# A nanobody against a DtxR-family repressor

A proline sits in a loop just past the end of a helix on our target, an iron (metal) dependent repressor of the DtxR family from Eubacteriales. Its ring offers a small nonpolar surface, flanked in the binding site by helices and two strand tyrosines.

Target sequence: MHSNESAEDYLEAILVLGTKLPVVRSVDVSNELGYKKSSVSIAMKNLREKKYITMTDAGYIYLTEEGKKIAESVYERHQFFTNILQELGVSKEIASKDACRIEHVISQESFEAIKNHFKK

The binder is a nanobody of 122 residues, numbered sequentially along the chain.

Starting sequence: QVQLVESGGGVVQAGGSLRLSCAASGSSISDAVMAWYRQAPGNVRRLVAAIGVDEGDTNYEDSVRGRFTISRDNAENTVSLQMNSLKPEDTAIYYCNVRYYDERERKVYESWGQGTQVTVSS

The predicted pose of the binder on its target:
């Protein structure tokens, strides 16, 4: 059941940063997530080995199709849970923080069941 | 979906200048990252210049830094590449690129133009 929460955080960050910055580099990911540069460097190496990202000689990070799929799925969960918690009366700040915690630990089966329950 | 159309390519002598333009349609580019890539024959497509959502946030390939300037005009929904001091090695097909996140659909969209040929003769 345990997902690789660290990999999902990194992929989501790369996805979002890529829509704001001209290029995404390890330092941008470090600043976004508040993680040490050395930890980010190790994580980027692992993501490259898993074929979730590529990096150019200049250090520019790009998501592969597989990496993008994971990143988009995690981000969808984040937006969904943030919205649901807000509808239940939770403040935006708390809803976002709790959504972030939930999005990494929940199985796809459970996520789909919850999503379907809240459909009208 | 954003559609992109490049213009301004052509044949120019070494040392000359060209201005490429990329007109976007379908959605505003104000919240998008815009870029120019180029591809020489037999080579992979490589980033030339990019401009972030913040207009002051630019990045240039080392070989063009100081010679090329990327700019965006959100009101006209265009991005431009001013290319000065052109060299034969700048000869390539130049592609406009857009990347943005659509919050309603929760998806990253990326679009490419058809490309415009730039040929720098000596």

All structures and outcomes here are model predictions, and none has been checked by experiment.

At the start, the binder's Ala50, Asp57 and Asn59 in CDR2 gather around that proline, target Pro22. Binder Val33 in CDR1 lies against target residues 19 to 21, framework Leu47 meets target Tyr60, and CDR3 reaches across the target's helices. Every mutation below is in the binder, and each variant is compared with its parent, the best design up to that point.

## Tyr100 to Ser

Tyr100 in CDR3 only grazes target Thr19. The Ser variant is dropped, as it is predicted to bind worse.

Ser100 grazes the same residue, but the whole binder shifts. It gains salt bridges to target Glu12 and Lys68, while Leu47 leaves target Tyr60 and Val53 loses its hold on target Lys20. A large side chain at 100 may help shape CDR3.

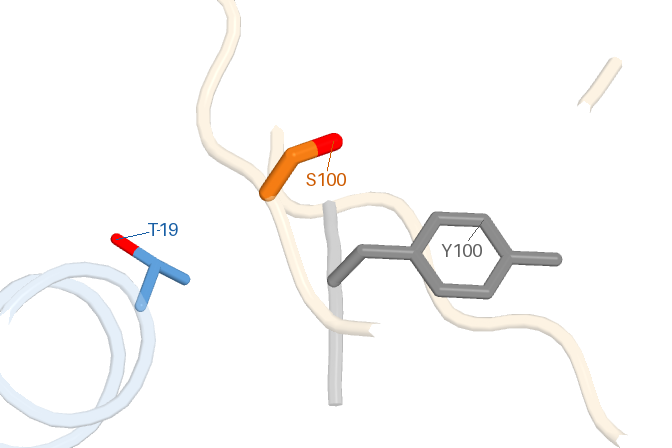
Tyr100 to Ser near target Thr19, with the old side chain gray, the new one orange and target residues blue. The close-ups each come from a single predicted structure, whose polar contacts are dashed; the text follows the consensus of the predictions, so the two can differ.

## Val53 to Ala, Tyr100 to Asp

Val53 in CDR2 rests against target Lys20, and their backbones share a hydrogen bond; Tyr100 brushes target Thr19. Modelled against the target, this variant shows a large loss in affinity.

No reliable binding arrangement emerges. Ala offers Lys20 less surface, and Asp again shortens position 100, so either could be responsible.

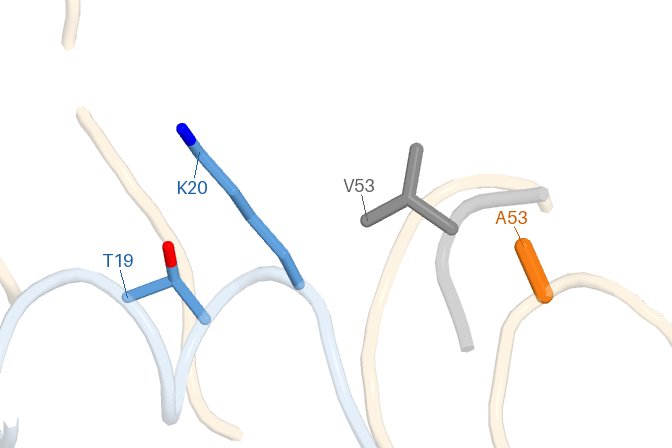
Val53 to Ala, with target Thr19 and Lys20.

## Val33 to Gly

Val33 nestles against target Thr19, Lys20 and Leu21. When Gly is introduced into the parent, predicted binding declines.

The model cannot place this binder with confidence. Removing the side chain probably leaves a gap where the target's helix turns into its loop.

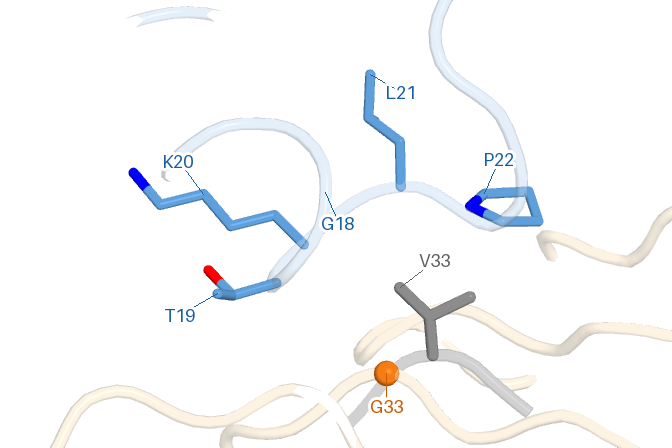
Val33 to Gly, with target Gly18 through Pro22.

## Asp57 to Leu, Tyr109 to Glu

Asp57 lies on target Pro22, while Tyr109 in CDR3 has no lasting contact with the target. Once Leu57 and Glu109 are in the sequence, affinity is predicted to be higher, and this variant becomes the parent.

Leu57 still covers Pro22, and a hydrocarbon plausibly suits that ring better than a carboxylate does. Glu109 stays out of contact, but nearby Arg106 gains a salt bridge to target Glu76, Lys107 settles against target Glu72, and the Val108 backbone hydrogen-bonds to target Lys68. The credit cannot be divided between the mutations.

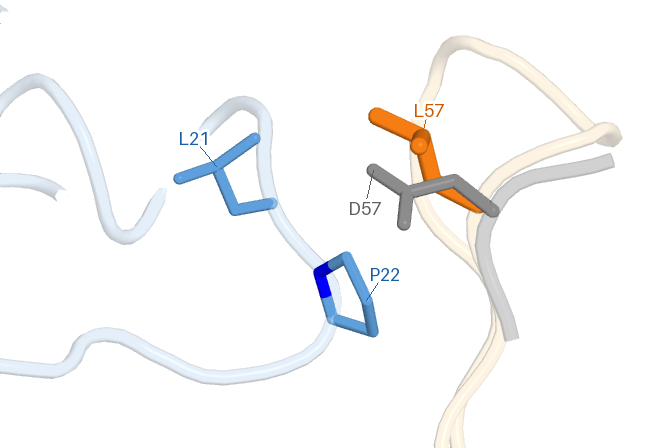
Asp57 to Leu, with target Leu21 and Pro22.

## Tyr100 to Arg

Tyr100 still makes only glancing contact with target Thr19. Next to the parent, the Arg variant is predicted to bind about equally well, and the parent stays.

Arg100 touches just as lightly, and the bond from Val108 to target Lys68 disappears. Since Arg is tolerated where Ser is not, size may matter more here than aromatic character.

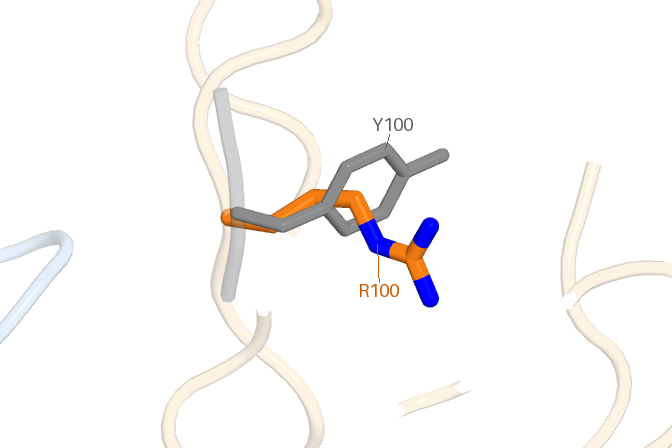
Tyr100 to Arg, with no target residue near enough to be drawn.

## Ala50 to Ser, Tyr101 to Phe, Val108 to Gly

Ala50 touches target Pro22, and Tyr101 leans on target Tyr75. Val108 contacts target Leu15, and its backbone bonds to target Lys68 and Glu72. This variant is discarded, with far worse predicted binding.

It has no dependable modelled complex. Ser puts a hydroxyl beside the proline, Phe removes one from CDR3, and Gly gives up nonpolar contact while loosening the backbone. Any of these could contribute.

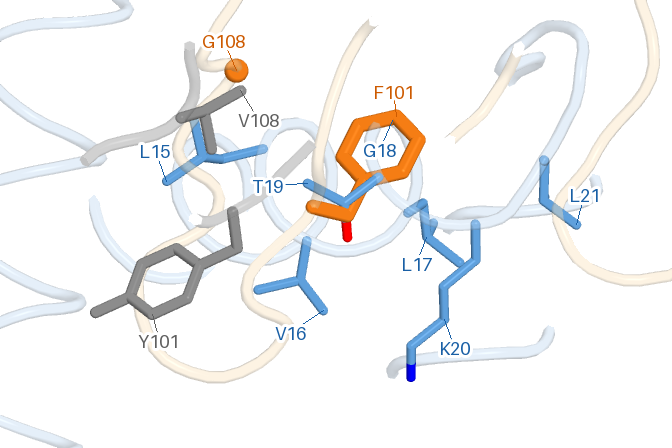
Tyr101 to Phe and Val108 to Gly, laid onto the parent's pose, with target Leu15 through Leu21.

## Gly56 to Arg, Tyr100 to Arg, Arg106 to Ala

Gly56 in CDR2 makes no steady contact, and Tyr100 skims target Thr19. Arg106 forms a salt bridge with target Glu76 but also lies near the positive charge of target Lys115. Against the target, this variant shows a predicted gain in affinity, so all three mutations carry forward.

Ala106 still touches Glu76, and Tyr101 adds contact with target Leu15. Arg56 does not engage the target, and Arg100 hardly does. Relief of repulsion from Lys115 may outweigh the lost salt bridge, although no variant tests Ala106 alone.

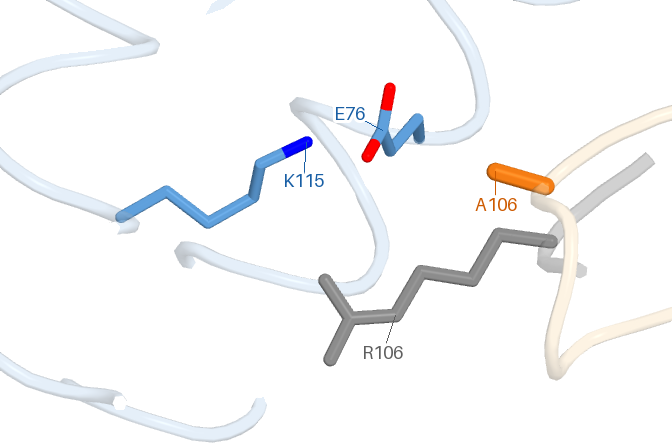
Arg106 to Ala, with target Glu76 and Lys115.

## Val33 to Leu, Ala50 to Met

Val33 sits against target residues 19 to 21, and Ala50 against target Pro22. When both larger side chains enter the parent, predicted binding falls sharply, and the variant is set aside.

The model finds no convincing placement. Both positions face the same short stretch of target, so crowding at one or both is a reasonable guess.

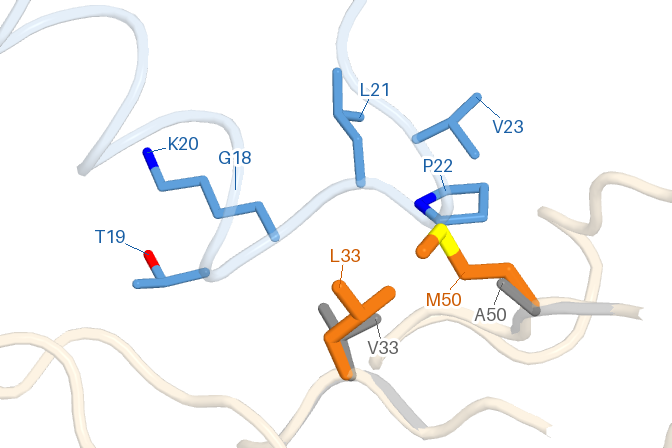
Val33 to Leu and Ala50 to Met, laid onto the parent's pose, with target Gly18 through Val23.

## Arg99 to Glu

Arg99 in CDR3 hydrogen-bonds to the backbone of target Gly18 and Leu21. Once Glu takes its place, affinity is expected to be much lower.

The binder's position becomes uncertain. The end of a helix exposes carbonyl oxygens, which welcome a positively charged hydrogen-bond donor. Glu cannot donate these bonds and probably repels the oxygens.

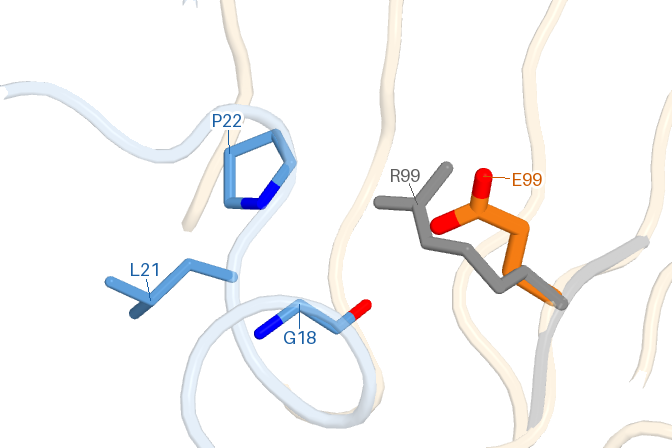
Arg99 to Glu, laid onto the parent's pose, with target Gly18, Leu21 and Pro22.

## Ala50 to Leu, Tyr101 to Phe, Lys107 to Tyr

Ala50 meets target Pro22, Tyr101 contacts target Leu15, Thr19 and Tyr75, and Lys107 lies along target Glu72. Next to the parent, this variant is predicted to bind far worse.

No trustworthy complex results. Leu may crowd the proline, and Tyr107 removes a positive charge beside an acidic residue. Phe101 again appears in a large loss, but always with other mutations, so its own effect is unknown.

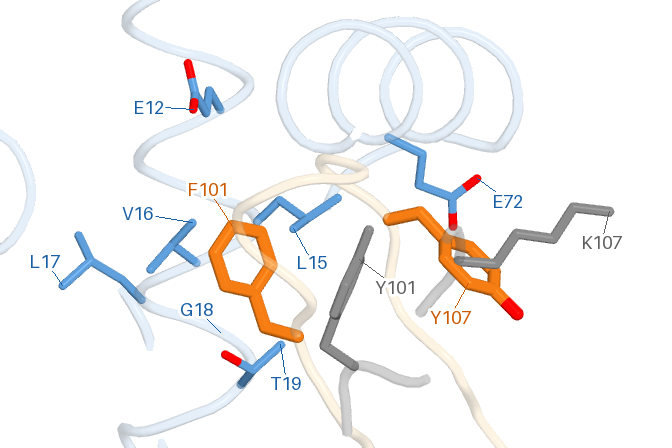
Tyr101 to Phe and Lys107 to Tyr, laid onto the parent's pose, with target Glu12, Leu15 through Thr19, and Glu72.

## Leu57 to Glu, Ala106 to Gly, Lys107 to Thr

These binder residues touch target Pro22, Glu76 and Glu72, respectively. The variant is not kept, because its predicted binding is weaker.

Glu57 and Thr107 keep their partners, while Gly106 leaves Glu76 and just brushes Glu72. A carboxylate returns to the proline, and CDR3 loses both a methyl group and a positive charge. Each is a plausible cost.

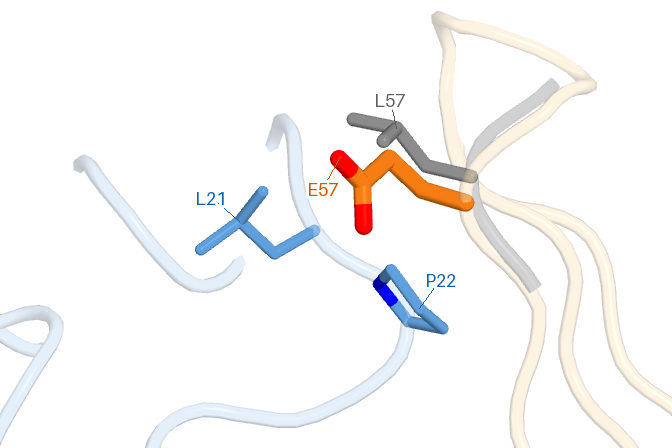
Leu57 to Glu, with target Leu21 and Pro22.

## Arg99 to Leu

Arg99 supplies hydrogen bonds to the backbone at target Gly18 and Leu21. Modelled against the target, the Leu variant shows a large loss in affinity.

As with Glu, no arrangement is predicted confidently. Leu is uncharged, so repulsion alone cannot explain both results. The likelier common cause is the loss of Arg's long, positively charged donor group.

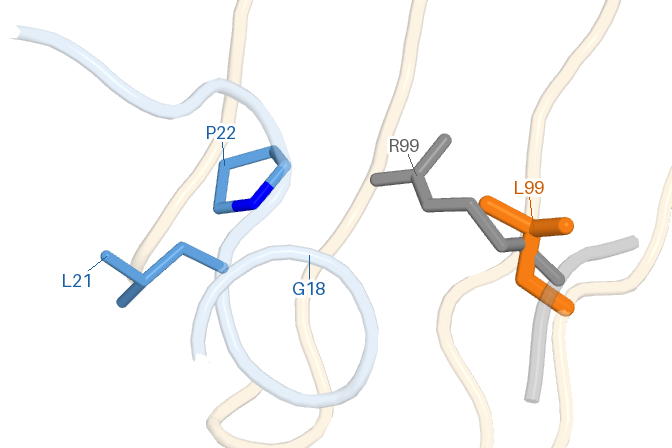
Arg99 to Leu, with target Gly18, Leu21 and Pro22.

## Val33 to Leu

Val33, against target Thr19, Lys20 and Leu21, now changes alone. When Leu is introduced, predicted binding declines steeply.

Leu33 reaches target Pro22 but gives up Lys20. Binder Asn59 loses its hydrogen bond to target Tyr60, and Tyr101 and Ala106 leave target Leu15 and Glu76 for Gln79. The longer side chain seems to push the interface out of register. Leu33 could therefore account for the earlier loss with Met50, leaving Met's role unresolved.

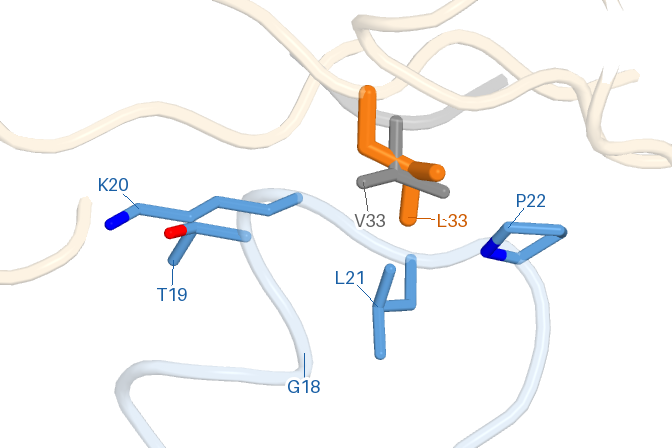
Val33 to Leu, with target Gly18 through Pro22.

## Ala106 to Tyr

Ala106 rests against target Glu76. Once Tyr is in the sequence, predicted affinity is essentially unchanged, and Ala is retained.

Tyr106 keeps that contact, and Asn59 picks up a hydrogen bond to target Arg25. Position 106 apparently has room for a ring but gains little from one.

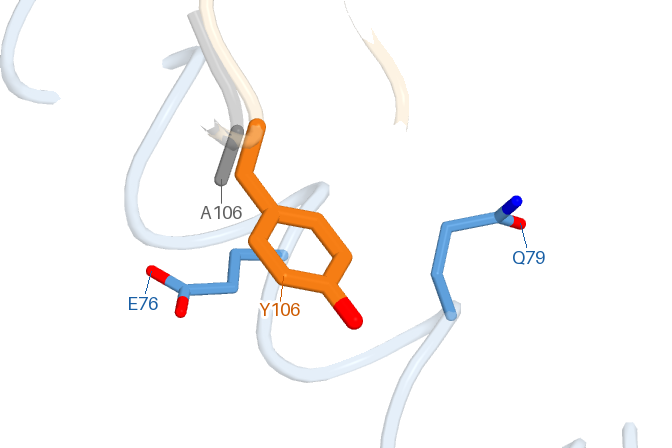
Ala106 to Tyr, with target Glu76 and Gln79.

## Asn59 to Lys, Tyr101 to Lys, Val108 to Ile

Asn59 touches target Pro22 and Val23 and hydrogen-bonds to target Tyr60. Tyr101 spans target Leu15, Thr19 and Tyr75, while Val108 contacts target Leu15 and bonds through its backbone to target Glu72. Next to the parent, the variant is predicted to bind much worse.

Lys59 touches Tyr60 without the hydrogen bond. Lys101 keeps only Thr19 and brings its charge close to target Lys20. Ile108 makes broader contact but loses the backbone bond, and binder residues 106 and 107 leave their glutamate partners. Repulsion and lost hydrogen bonds probably both contribute.

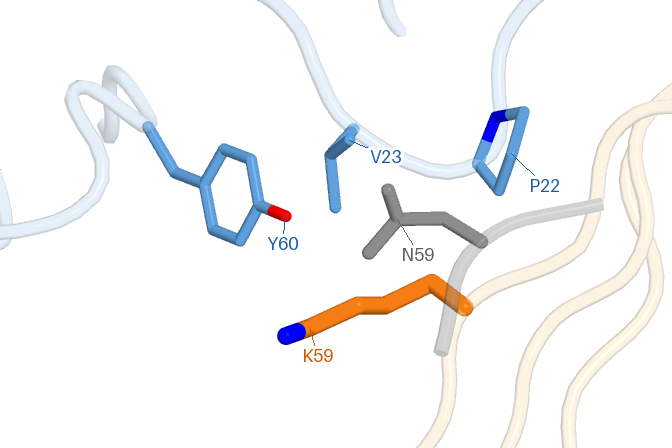
Asn59 to Lys, with target Pro22, Val23 and Tyr60.

## Glu110 to Asp

Glu110 in CDR3 has no persistent contact with the target. The Asp variant is a keeper, predicted to bind better.

Asp110 makes no steady contact either, and Tyr101 loses its contact with target Leu15. The contacts do not explain this gain.

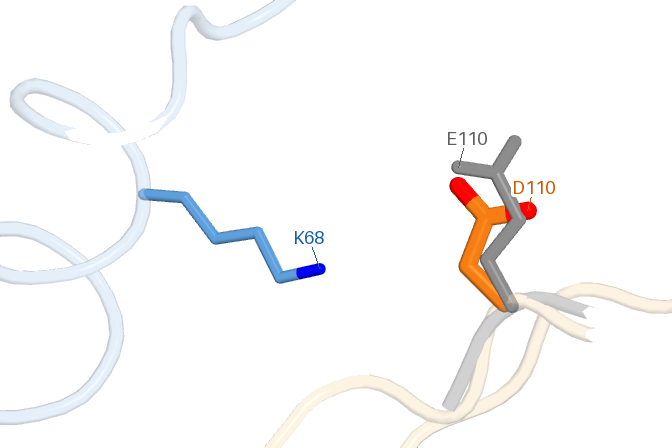
Glu110 to Asp, with target Lys68.

## What this target wants from a binder

The best design overall carries Arg56, Leu57, Arg100, Ala106, Glu109 and Asp110. It is predicted to bind far better than the starting nanobody, and its interface is modelled with confidence.

Final sequence: QVQLVESGGGVVQAGGSLRLSCAASGSSISDAVMAWYRQAPGNVRRLVAAIGVDERLTNYEDSVRGRFTISRDNAENTVSLQMNSLKPEDTAIYYCNVRRYDEREAKVEDSWGQGTQVTVSS

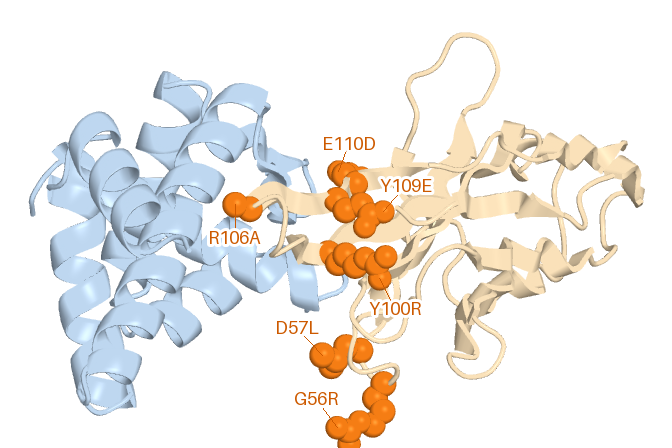
The final complex, with the target pale blue, the binder pale orange and side chains that differ from the start as orange spheres.

The clearest preferences lie where the target's helix ends, at residues 18 to 21. The predictions favor a compact Val at binder position 33, where both Gly and Leu do worse, and Arg at 99 to hydrogen-bond to the target backbone. Binder Val53 adds a backbone bond to target Lys20.

Around target Pro22, the favored designs have a small Ala50, a nonpolar Leu57 and an Asn59 that bonds to target Tyr60, with Leu47 beside that ring. Along the helices, they keep Tyr101 on target Tyr75, Val108 on target Leu15 and Lys107 by target Glu72. These preferences are less certain, since none is tested by a single mutation. Position 106 accepts uncharged Ala or Tyr, and position 100 accepts a large Tyr or Arg.

The predictions argue against resizing Val33, replacing Arg99 with an acidic or nonpolar residue, or putting a small residue at 100. More tentatively, they discourage acidic side chains on target Pro22 and positive charges next to target Lys20 or Lys115.